# Nanobody variants against excinuclease ABC subunit A

Target, excinuclease ABC subunit A: MIKSFSDKETRALFEGRRVRRFQAIEAQAARRLQFLDSATRIEDLMLRPSHRFEALSGKRKGQYSIRINDQWRLCFRFADGDAFDVEIVDYH

Starting nanobody binder, numbered sequentially along the chain: QVQLVESGGALVQPGGSLRLSCAASGFTSDIINMRWYRQAPGKEREWVAGIWIRNRLTSYEDSVEGRFTISRDDARNTVYLQMNSLKPEDTAVYYCAARVRVPGEAGVQYWGQGTQVTVSS

Computed backbone of the complex, before any changes:
Amino acid sequence: MIKSFSDKETRALFEGRRVRRFQAIEAQAARRLQFLDSATRIEDLMLRPSHRFEALSGKRKGQYSIRINDQWRLCFRFADGDAFDVEIVDYH
Amino acid sequence: QVQLVESGGALVQPGGSLRLSCAASGFTSDIINMRWYRQAPGKEREWVAGIWIRNRLTSYEDSVEGRFTISRDDARNTVYLQMNSLKPEDTAVYYCAARVRVPGEAGVQYWGQGTQVTVSS
Repeated sequence: MIKSFSDKETRALFEGRRVRRFQAIEAQAARRLQFLDSATRIEDLMLRPSHRFEALSGKRKGQYSIRINDQWRLCFRFADGDAFDVEIVDYH
Repeated sequence: QVQLVESGGALVQPGGSLRLSCAASGFTSDIINMRWYRQAPGKEREWVAGIWIRNRLTSYEDSVEGRFTISRDDARNTVYLQMNSLKPEDTAVYYCAARVRVPGEAGVQYWGQGTQVTVSS
């Protein structure tokens, strides 16, 4: 279950508000947020090959990501069945 | 006080249809979204479908997309799950859940007690 967000725009989208930055990906991002929020184990996040589950490195070491589309990802920490510091990130 | 009550679970043959209902009552804070989960015997509870209340966006787990439809009746504060082309693997207890807004946090989730769906030839 999602317990926290690292930015206000990602939280606003999760709450069902319109976010200009995410307007083009609103439905896809909403679907991925619901998928993340419904997970109870890290393995649940690995079962969809198209989501491209990944452990991150560099400045995001200790985080994971799942794909929204070719350009956007959800980044998050995951512990004890919960997701923390959830953020929609532009991946060019 | 706060209640989610599911109904509509039944025994149905493969290829059949069912409509589940979830009536929400006693909520004083904004509901962010309402969702359906299911739990088959011996398996973990899994998310099936969700609807955001404010913008009415819907989302589905891949194995049910195209077969299941989530909808909402705002006047009755009720969410529905229309299930078509039912398969034996859809056999589970179906739970309704509501995510309620809490200022400054991701919110709190409330659960219904579940309704049994059995798909058997």

All structures and binding effects here are computed rather than measured, and they may be mistaken.

## 1. R35F + E105S

If the starting design, our first reference, acquires R35F + E105S, which way does binding move? Upward, most likely.

In the binder's CDR1, Arg35 hydrogen-bonds to target Gln34 and forms a salt bridge with target Asp37. Phe35 gives up both bonds but still rests against Gln34. In CDR3, Glu105 only grazes target Lys3 and Arg11, whereas Ser105 makes a backbone hydrogen bond to Arg11. Some contacts disappear elsewhere, including the salt bridge from binder Glu61 to target Arg48. Either mutation could account for the gain, and both pass into the new reference.

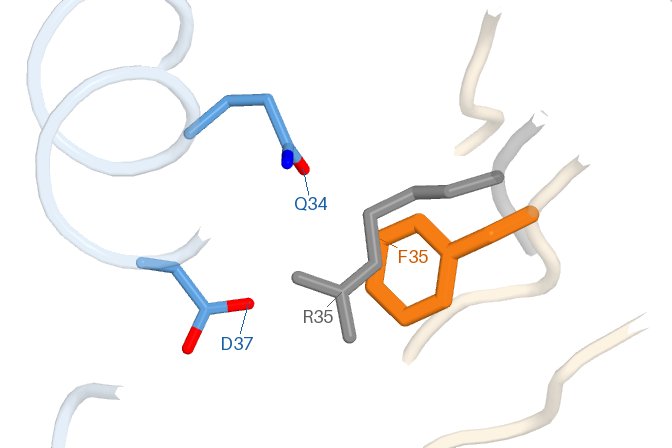
R35F beside target Gln34 and Asp37, with the old side chain gray, the new one orange and target residues blue. Throughout, dashed lines are the polar contacts of just the one model drawn; the text follows the consensus of the predictions, so the two can differ.

## 2. R101S

Would R101S compromise the binder's hold on the target? Yes, it likely would.

Arg101 in the binder's CDR3 lies against target Glu15 and pairs with its negative charge, though it also sits near the positive Arg11 and Arg17 of the target. Serine hardly reaches Glu15. Losing that contact apparently costs more than relief from repulsion returns, and the reference keeps Arg101.

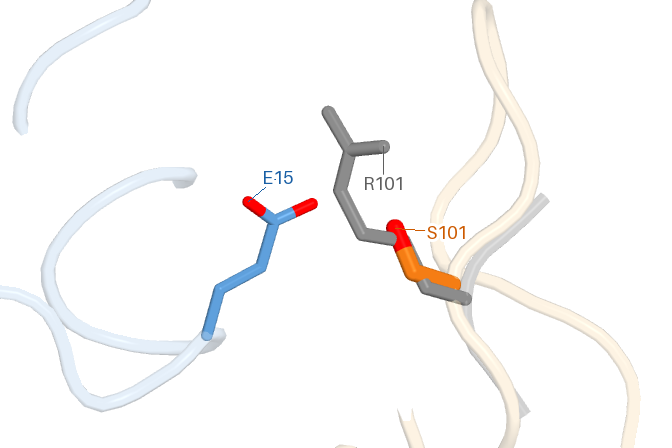
R101S beside target Glu15.

## 3. L57V

With L57V, does the binder become less sticky toward the target? No, it is predicted to be about equally sticky.

Leu57 in the binder's CDR2 touches Ala27 on a target helix. Valine is shorter but still hydrophobic and keeps that contact, which may be why little changes. The reference stays as it is.

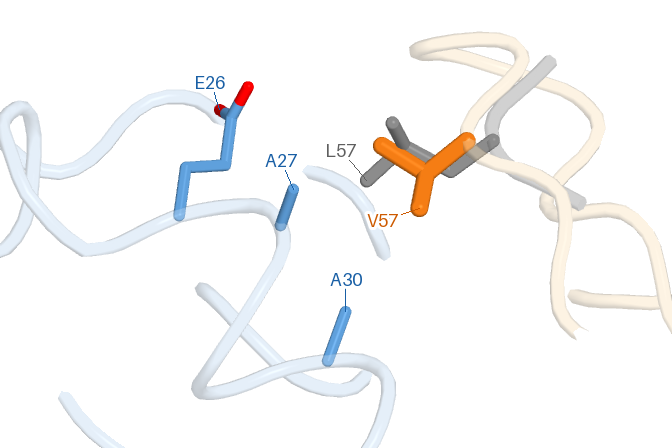
L57V near target Glu26, Ala27 and Ala30.

## 4. R101S + A106V

Could R101S + A106V boost affinity for the target? No, the pair likely reduces it sharply.

Binder Ala106, in CDR3, nestles against target Ile2, Lys3 and Phe5, and its backbone hydrogen-bonds to that of Lys3. The variant cannot be placed reliably on the target, so its contacts are unknown. Because R101S alone does less harm, valine appears to add damage, perhaps by crowding a spot that fits only a methyl group. Neither mutation is kept.

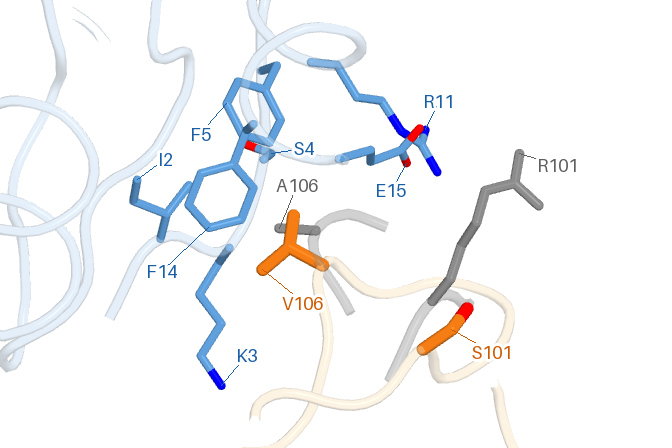
A106V and R101S with target Ile2, Lys3, Phe5 and Glu15 among the surrounding residues.

## 5. F35R + A106L

Suppose the reference acquires F35R + A106L: where does binding go? Steeply downward, most likely.

The variant restores the binder's original Arg35 in place of the ring against target Gln34, and puts leucine where Ala106 meets the target's N-terminal loop. No dependable bound structure emerges. Crowding at binder position 106 is plausible, but the reversion may contribute too. The reference is unchanged.

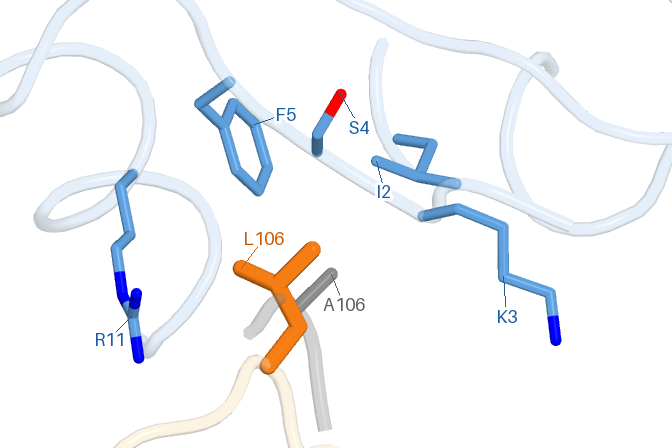
A106L near target Ile2, Lys3, Ser4, Phe5 and Arg11.

## 6. A106Q + Q109Y

Is A106Q + Q109Y likely to loosen the binder's hold? Yes, probably severely.

Binder Gln106 still touches target Ile2, Lys3 and Phe5, but the backbone hydrogen bond to Lys3 is gone. Also in CDR3, Gln109's contact with target Met1 gives way to hydrogen bonds from Tyr109 to target Gln34 and Asp37. The binder shifts: its Trp47 leaves target Gln34 and Ser38 for Arg31, and its Trp52 loses a hydrogen bond to the backbone of target Phe14. The new bonds seem not to repay this rearrangement, and both mutations are dropped.

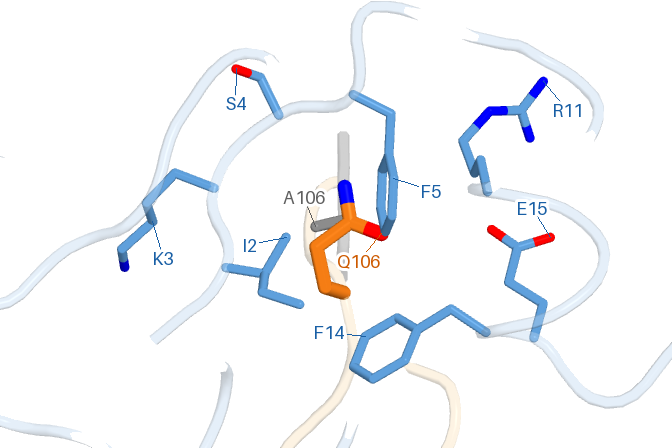
A106Q with target Ile2 through Phe5, Arg11, Phe14 and Glu15.

## 7. N55H + S105E

Does the N55H + S105E variant cling less well to the target? Yes, it is predicted to cling far less well.

In the reference, Asn55 of CDR2 sits against Gly16 in a target loop, and binder Ser105 makes a backbone hydrogen bond to target Arg11. The variant has no trustworthy binding orientation, so the bulkier histidine, the restored glutamate or both could be responsible. Neither is carried forward.

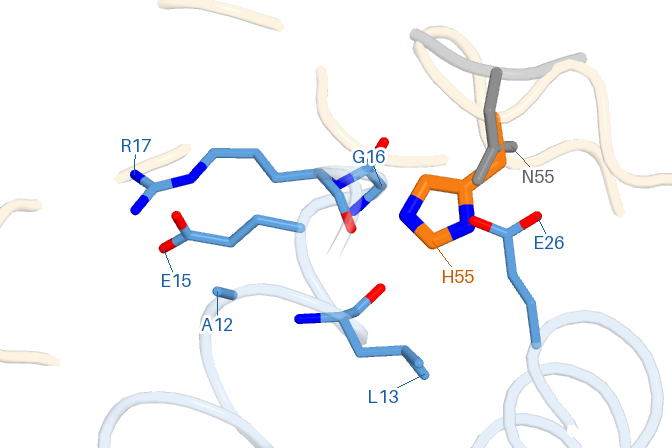
N55H laid onto the earlier design's pose, near target Glu15, Gly16 and Arg17.

## 8. I32K + A106D

Might I32K + A106D strengthen binding? No, binding is expected to fall a long way.

Ile32 in the binder's CDR1 leans on target Glu15, while binder Ala106 lies beside the hydrophobic Ile2 and Phe5 of the target. The new charges might look complementary to target Glu15 and Lys3, but burying a charge means stripping away its water. That explanation is tentative, since the variant's placement is uncertain. The reference stands.

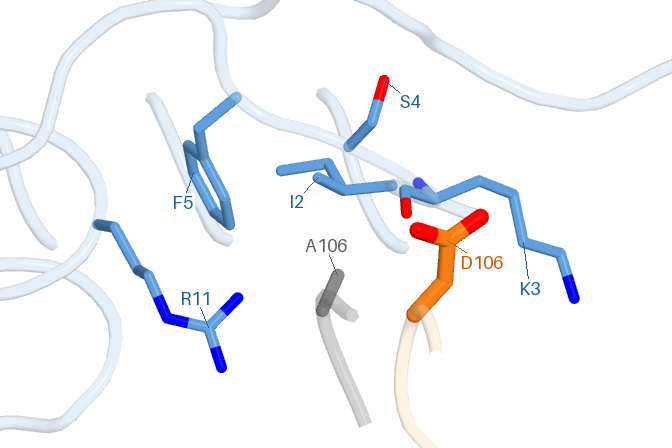
A106D laid onto the earlier design's pose, near target Ile2, Lys3 and Phe5.

## 9. N55Y

If the reference takes on N55Y, in which direction does binding move? Far downward, most likely.

With tyrosine replacing the binder asparagine that touches target Gly16, no convincing complex is predicted. Glycine lets a neighbor approach the backbone closely, so there may be no room for a ring. This also suggests that histidine could have contributed to the loss in variant 7. Asn55 stays.

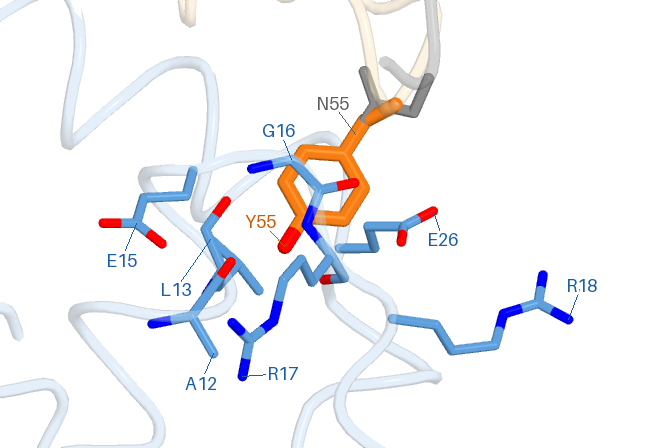
N55Y laid onto the earlier design's pose, near target Glu15, Gly16, Arg17 and Arg18.

## 10. N33I

Would N33I weaken the binder's grip? That is unlikely; the grip probably tightens.

Asn33 in the binder's CDR1 has no lasting contact with the target, whereas Ile33 settles against target Phe14. Binder Arg99 also gains contact with target Met1. A branched hydrocarbon is a natural partner for an aromatic ring, so covering more nonpolar surface probably explains the gain. N33I joins the reference.

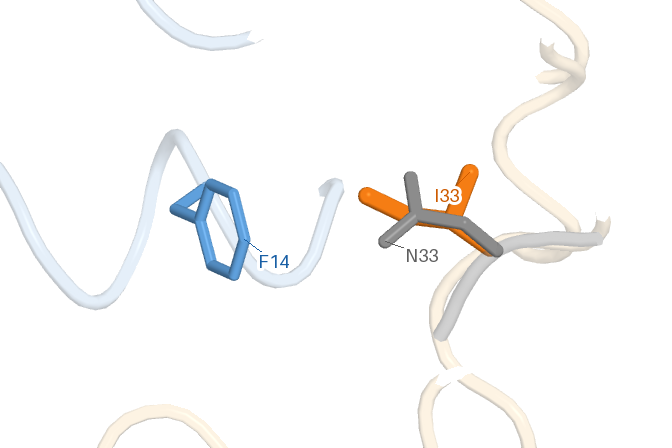
N33I beside target Phe14.

## 11. R54N + R101N

With R54N + R101N, is the binder less sticky? Yes, much less, according to the prediction.

Arg54 in the binder's CDR2 lies along target Gly16 and Arg17, and binder Arg101 forms its salt bridge with target Glu15. The shorter asparagines only brush this surface, and binder Asn55 loses touch with Gly16 as well. Removing positive charges near target Arg17 seems poor compensation for the lost reach. Both arginines remain in the reference.

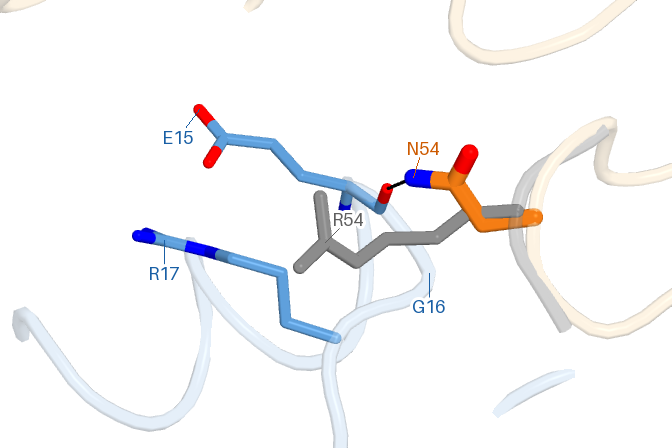
R54N beside target Glu15, Gly16 and Arg17.

## 12. I32R + F35Y

Could I32R + F35Y raise affinity? No, it likely lowers affinity greatly.

Binder Arg32 touches target Glu15 as isoleucine does. Binder Tyr35 keeps the contact with target Gln34 and adds a hydrogen bond to target Asp37, and further contacts appear elsewhere, including binder Trp52 against target Phe14. These contacts do not explain the loss, and neither mutation can be singled out. The pair is set aside.

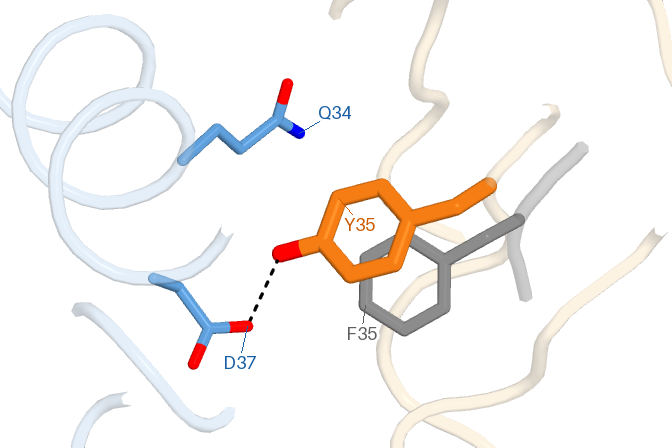
F35Y beside target Gln34 and Asp37.

## 13. F35V + R99F

Were the reference to acquire F35V + R99F, where would binding head? Sharply downward, in all likelihood.

Arg99 in the binder's CDR3 touches target Met1 and forms a salt bridge with target Asp37, a pairing that phenylalanine cannot make. Valine at binder position 35 also offers target Gln34 less surface than a ring does. Either loss could matter, but the variant gives no reliable structure in which to check. The reference does not change.

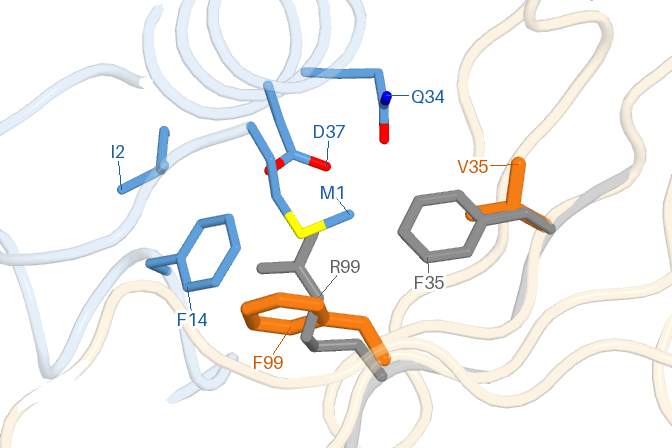
R99F and F35V laid onto the earlier design's pose, with target Met1, Ile2, Phe14, Gln34 and Asp37.

## 14. L57I + R101Y

Would L57I + R101Y compromise the hold on the target? Probably not; a firmer hold is expected.

Binder Ile57 keeps leucine's contacts with target Glu26 and Ala27 and adds Ala30 on the same helix. Binder Tyr101 gives up the salt bridge but still lies against target Glu15, without placing a positive charge near target Arg17. Elsewhere, binder Trp52 gains contact with target Phe14 and binder Thr58 makes a backbone hydrogen bond to target Arg31, while binder Asn55 leaves target Gly16. The credit cannot be divided, and both mutations enter the reference.

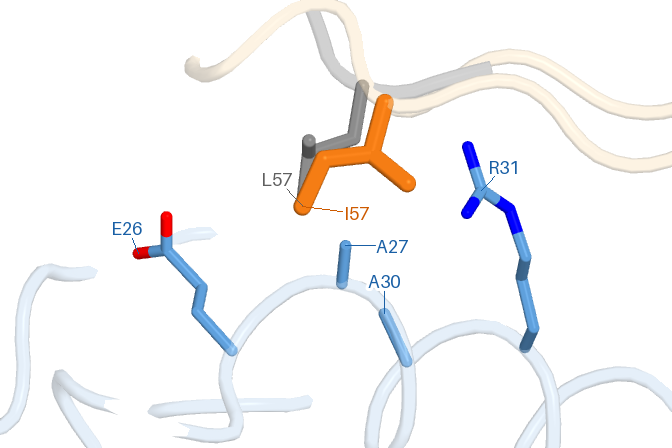
L57I beside target Glu26, Ala27, Ala30 and Arg31.

## 15. G104R + S105T

Does G104R + S105T make the binder less sticky? No, its predicted stickiness is about the same.

Before and after the change, position 104 in the binder's CDR3 only skims target Arg11, and position 105 skims target Arg11 and Glu15. Such marginal contact may explain why even an added positive charge is tolerated. The mutations are not adopted.

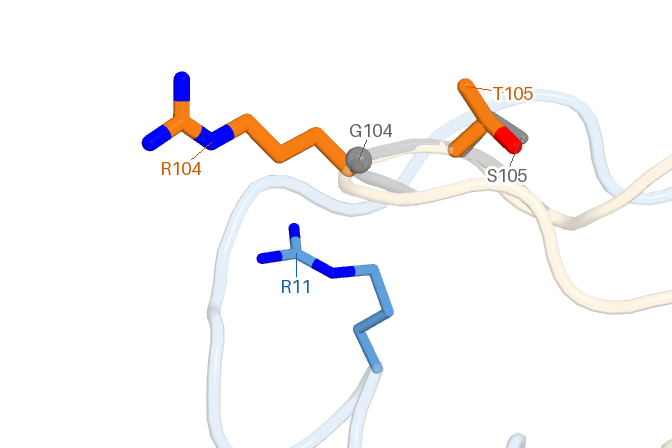
S105T and G104R near target Arg11.

## 16. G104E

Could G104E boost affinity? No, binding likely stays level.

A glutamate might in principle pair with target Arg11, but binder Glu104 comes into no more than glancing contact, like the glycine it replaces. With neither charge making a clear difference, this position probably faces mostly solvent. The reference keeps Gly104.

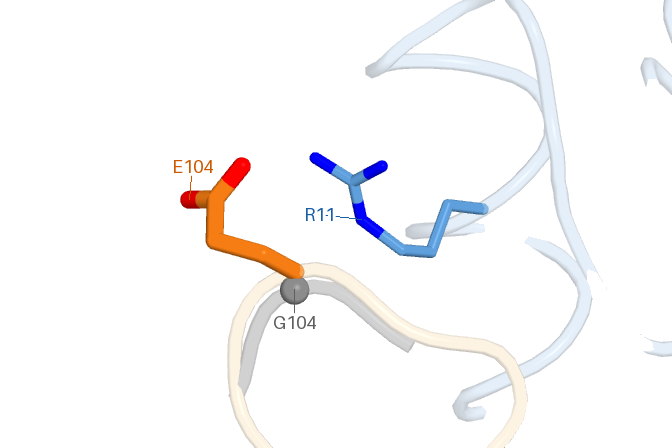
G104E near target Arg11.

## 17. W52Y + G104Y

If the reference gains W52Y + G104Y, which way does binding shift? Probably neither way; it stays roughly flat.

Trp52 in the binder's CDR2 touches target Phe14, Ala30 and Gln34 and hydrogen-bonds to the Phe14 backbone. Tyr52 keeps the Phe14 and Ala30 contacts and bonds to the Ala30 backbone instead, while binder Ile32 picks up contact with Phe14. Binder Tyr104 scarcely meets target Arg11. One aromatic hydrogen-bond donor seems able to stand in for another, but the reference is retained.

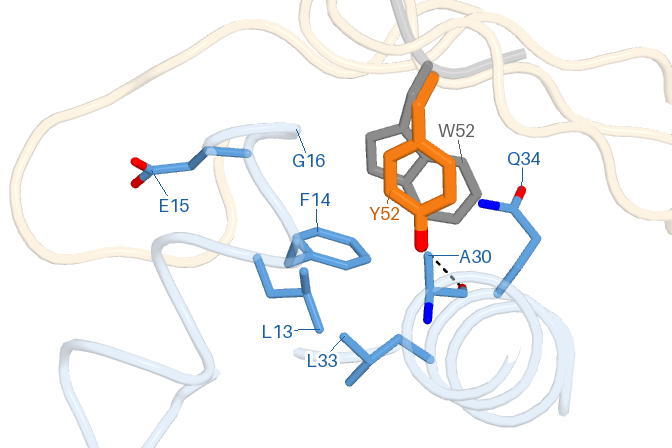
W52Y among target residues including Phe14, Ala30 and Gln34.

## 18. I33A

Is I33A likely to undermine the binder's hold? Yes, and probably by a wide margin.

Binder Ile33 rests on target Phe14, whereas alanine keeps no steady contact with the target. A methyl group is apparently too short to span the gap, so being nonpolar is not enough here. Ile33 stays.

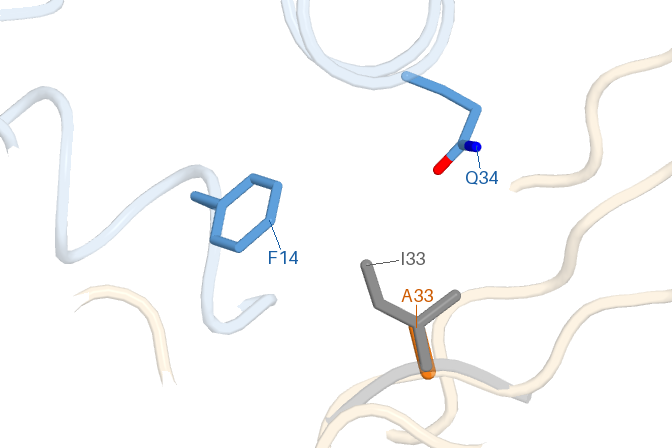
I33A near target Phe14 and Gln34.

## 19. I33W

With I33W, does the binder stick less well? Yes, it is predicted to stick far less well.

Binder Trp33 keeps the contact with target Phe14, hydrogen-bonds to its backbone and extends to target Leu33, Gln34 and Asp37. However, binder Arg54 comes away from target Gly16, and binder Arg99 from target Phe14. The large ring may win its own contacts by disturbing the fit of its neighbors. The mutation is not kept.

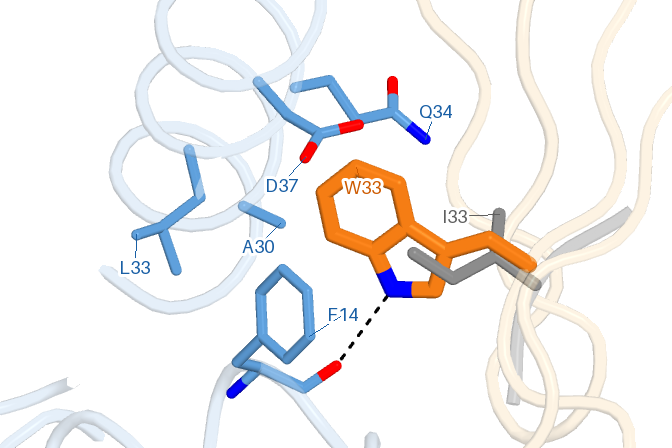
I33W among target Phe14, Ala30, Leu33, Gln34 and Asp37.

## The resulting design and what the target favors

The best design overall is variant 14, which carries N33I + R35F + L57I + R101Y + E105S and is predicted to bind far better than the start.

Its sequence is: QVQLVESGGALVQPGGSLRLSCAASGFTSDIIIMFWYRQAPGKEREWVAGIWIRNRITSYEDSVEGRFTISRDDARNTVYLQMNSLKPEDTAVYYCAARVYVPGSAGVQYWGQGTQVTVSS

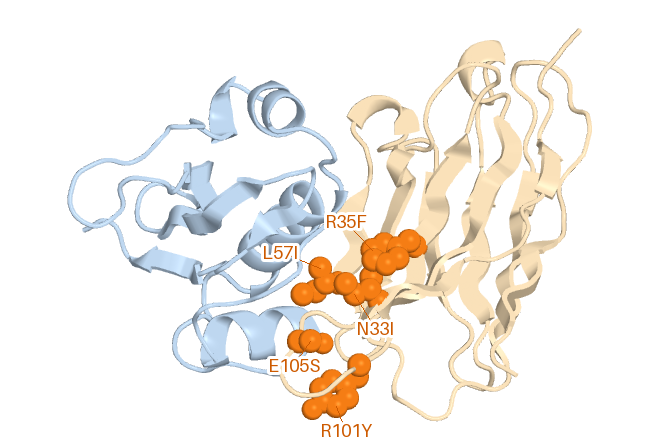
The whole final complex, with the target pale blue, the binder pale orange and the side chains that differ from the start as orange spheres.

The predictions favor a binder that covers target Phe14 and the helix running from Glu26 to Ser38 with well-sized hydrophobic and aromatic side chains. Binder position 33 is the clearest case, since isoleucine outperforms polar asparagine, small alanine and large tryptophan. Alongside it, the favored binder has Phe35 and Trp47 against target Gln34, an aromatic hydrogen-bond donor at 52, and a branched aliphatic residue at 57. Salt bridges from binder Arg99 to target Asp37 and from binder Asp62 to target Arg48 complete this part of the modelled interface, although neither is tested alone.

Around target Glu15 to Arg17, reach appears to matter more than charge matching. The predictions favor a long side chain such as tyrosine or arginine at binder position 101, with Ile32 and Arg54 retained. Against the target's N-terminal loop they favor the small Ala106: every larger replacement comes with a large predicted loss, though always beside a second mutation. Binder position 104 tolerates very different side chains without evident benefit.

The changes to avoid, on these predictions, are rings at binder position 55, bulk at 106, short polar residues at 101, and anything much smaller or larger than isoleucine at 33. Extra contacts or hydrogen bonds do not by themselves signal better predicted binding.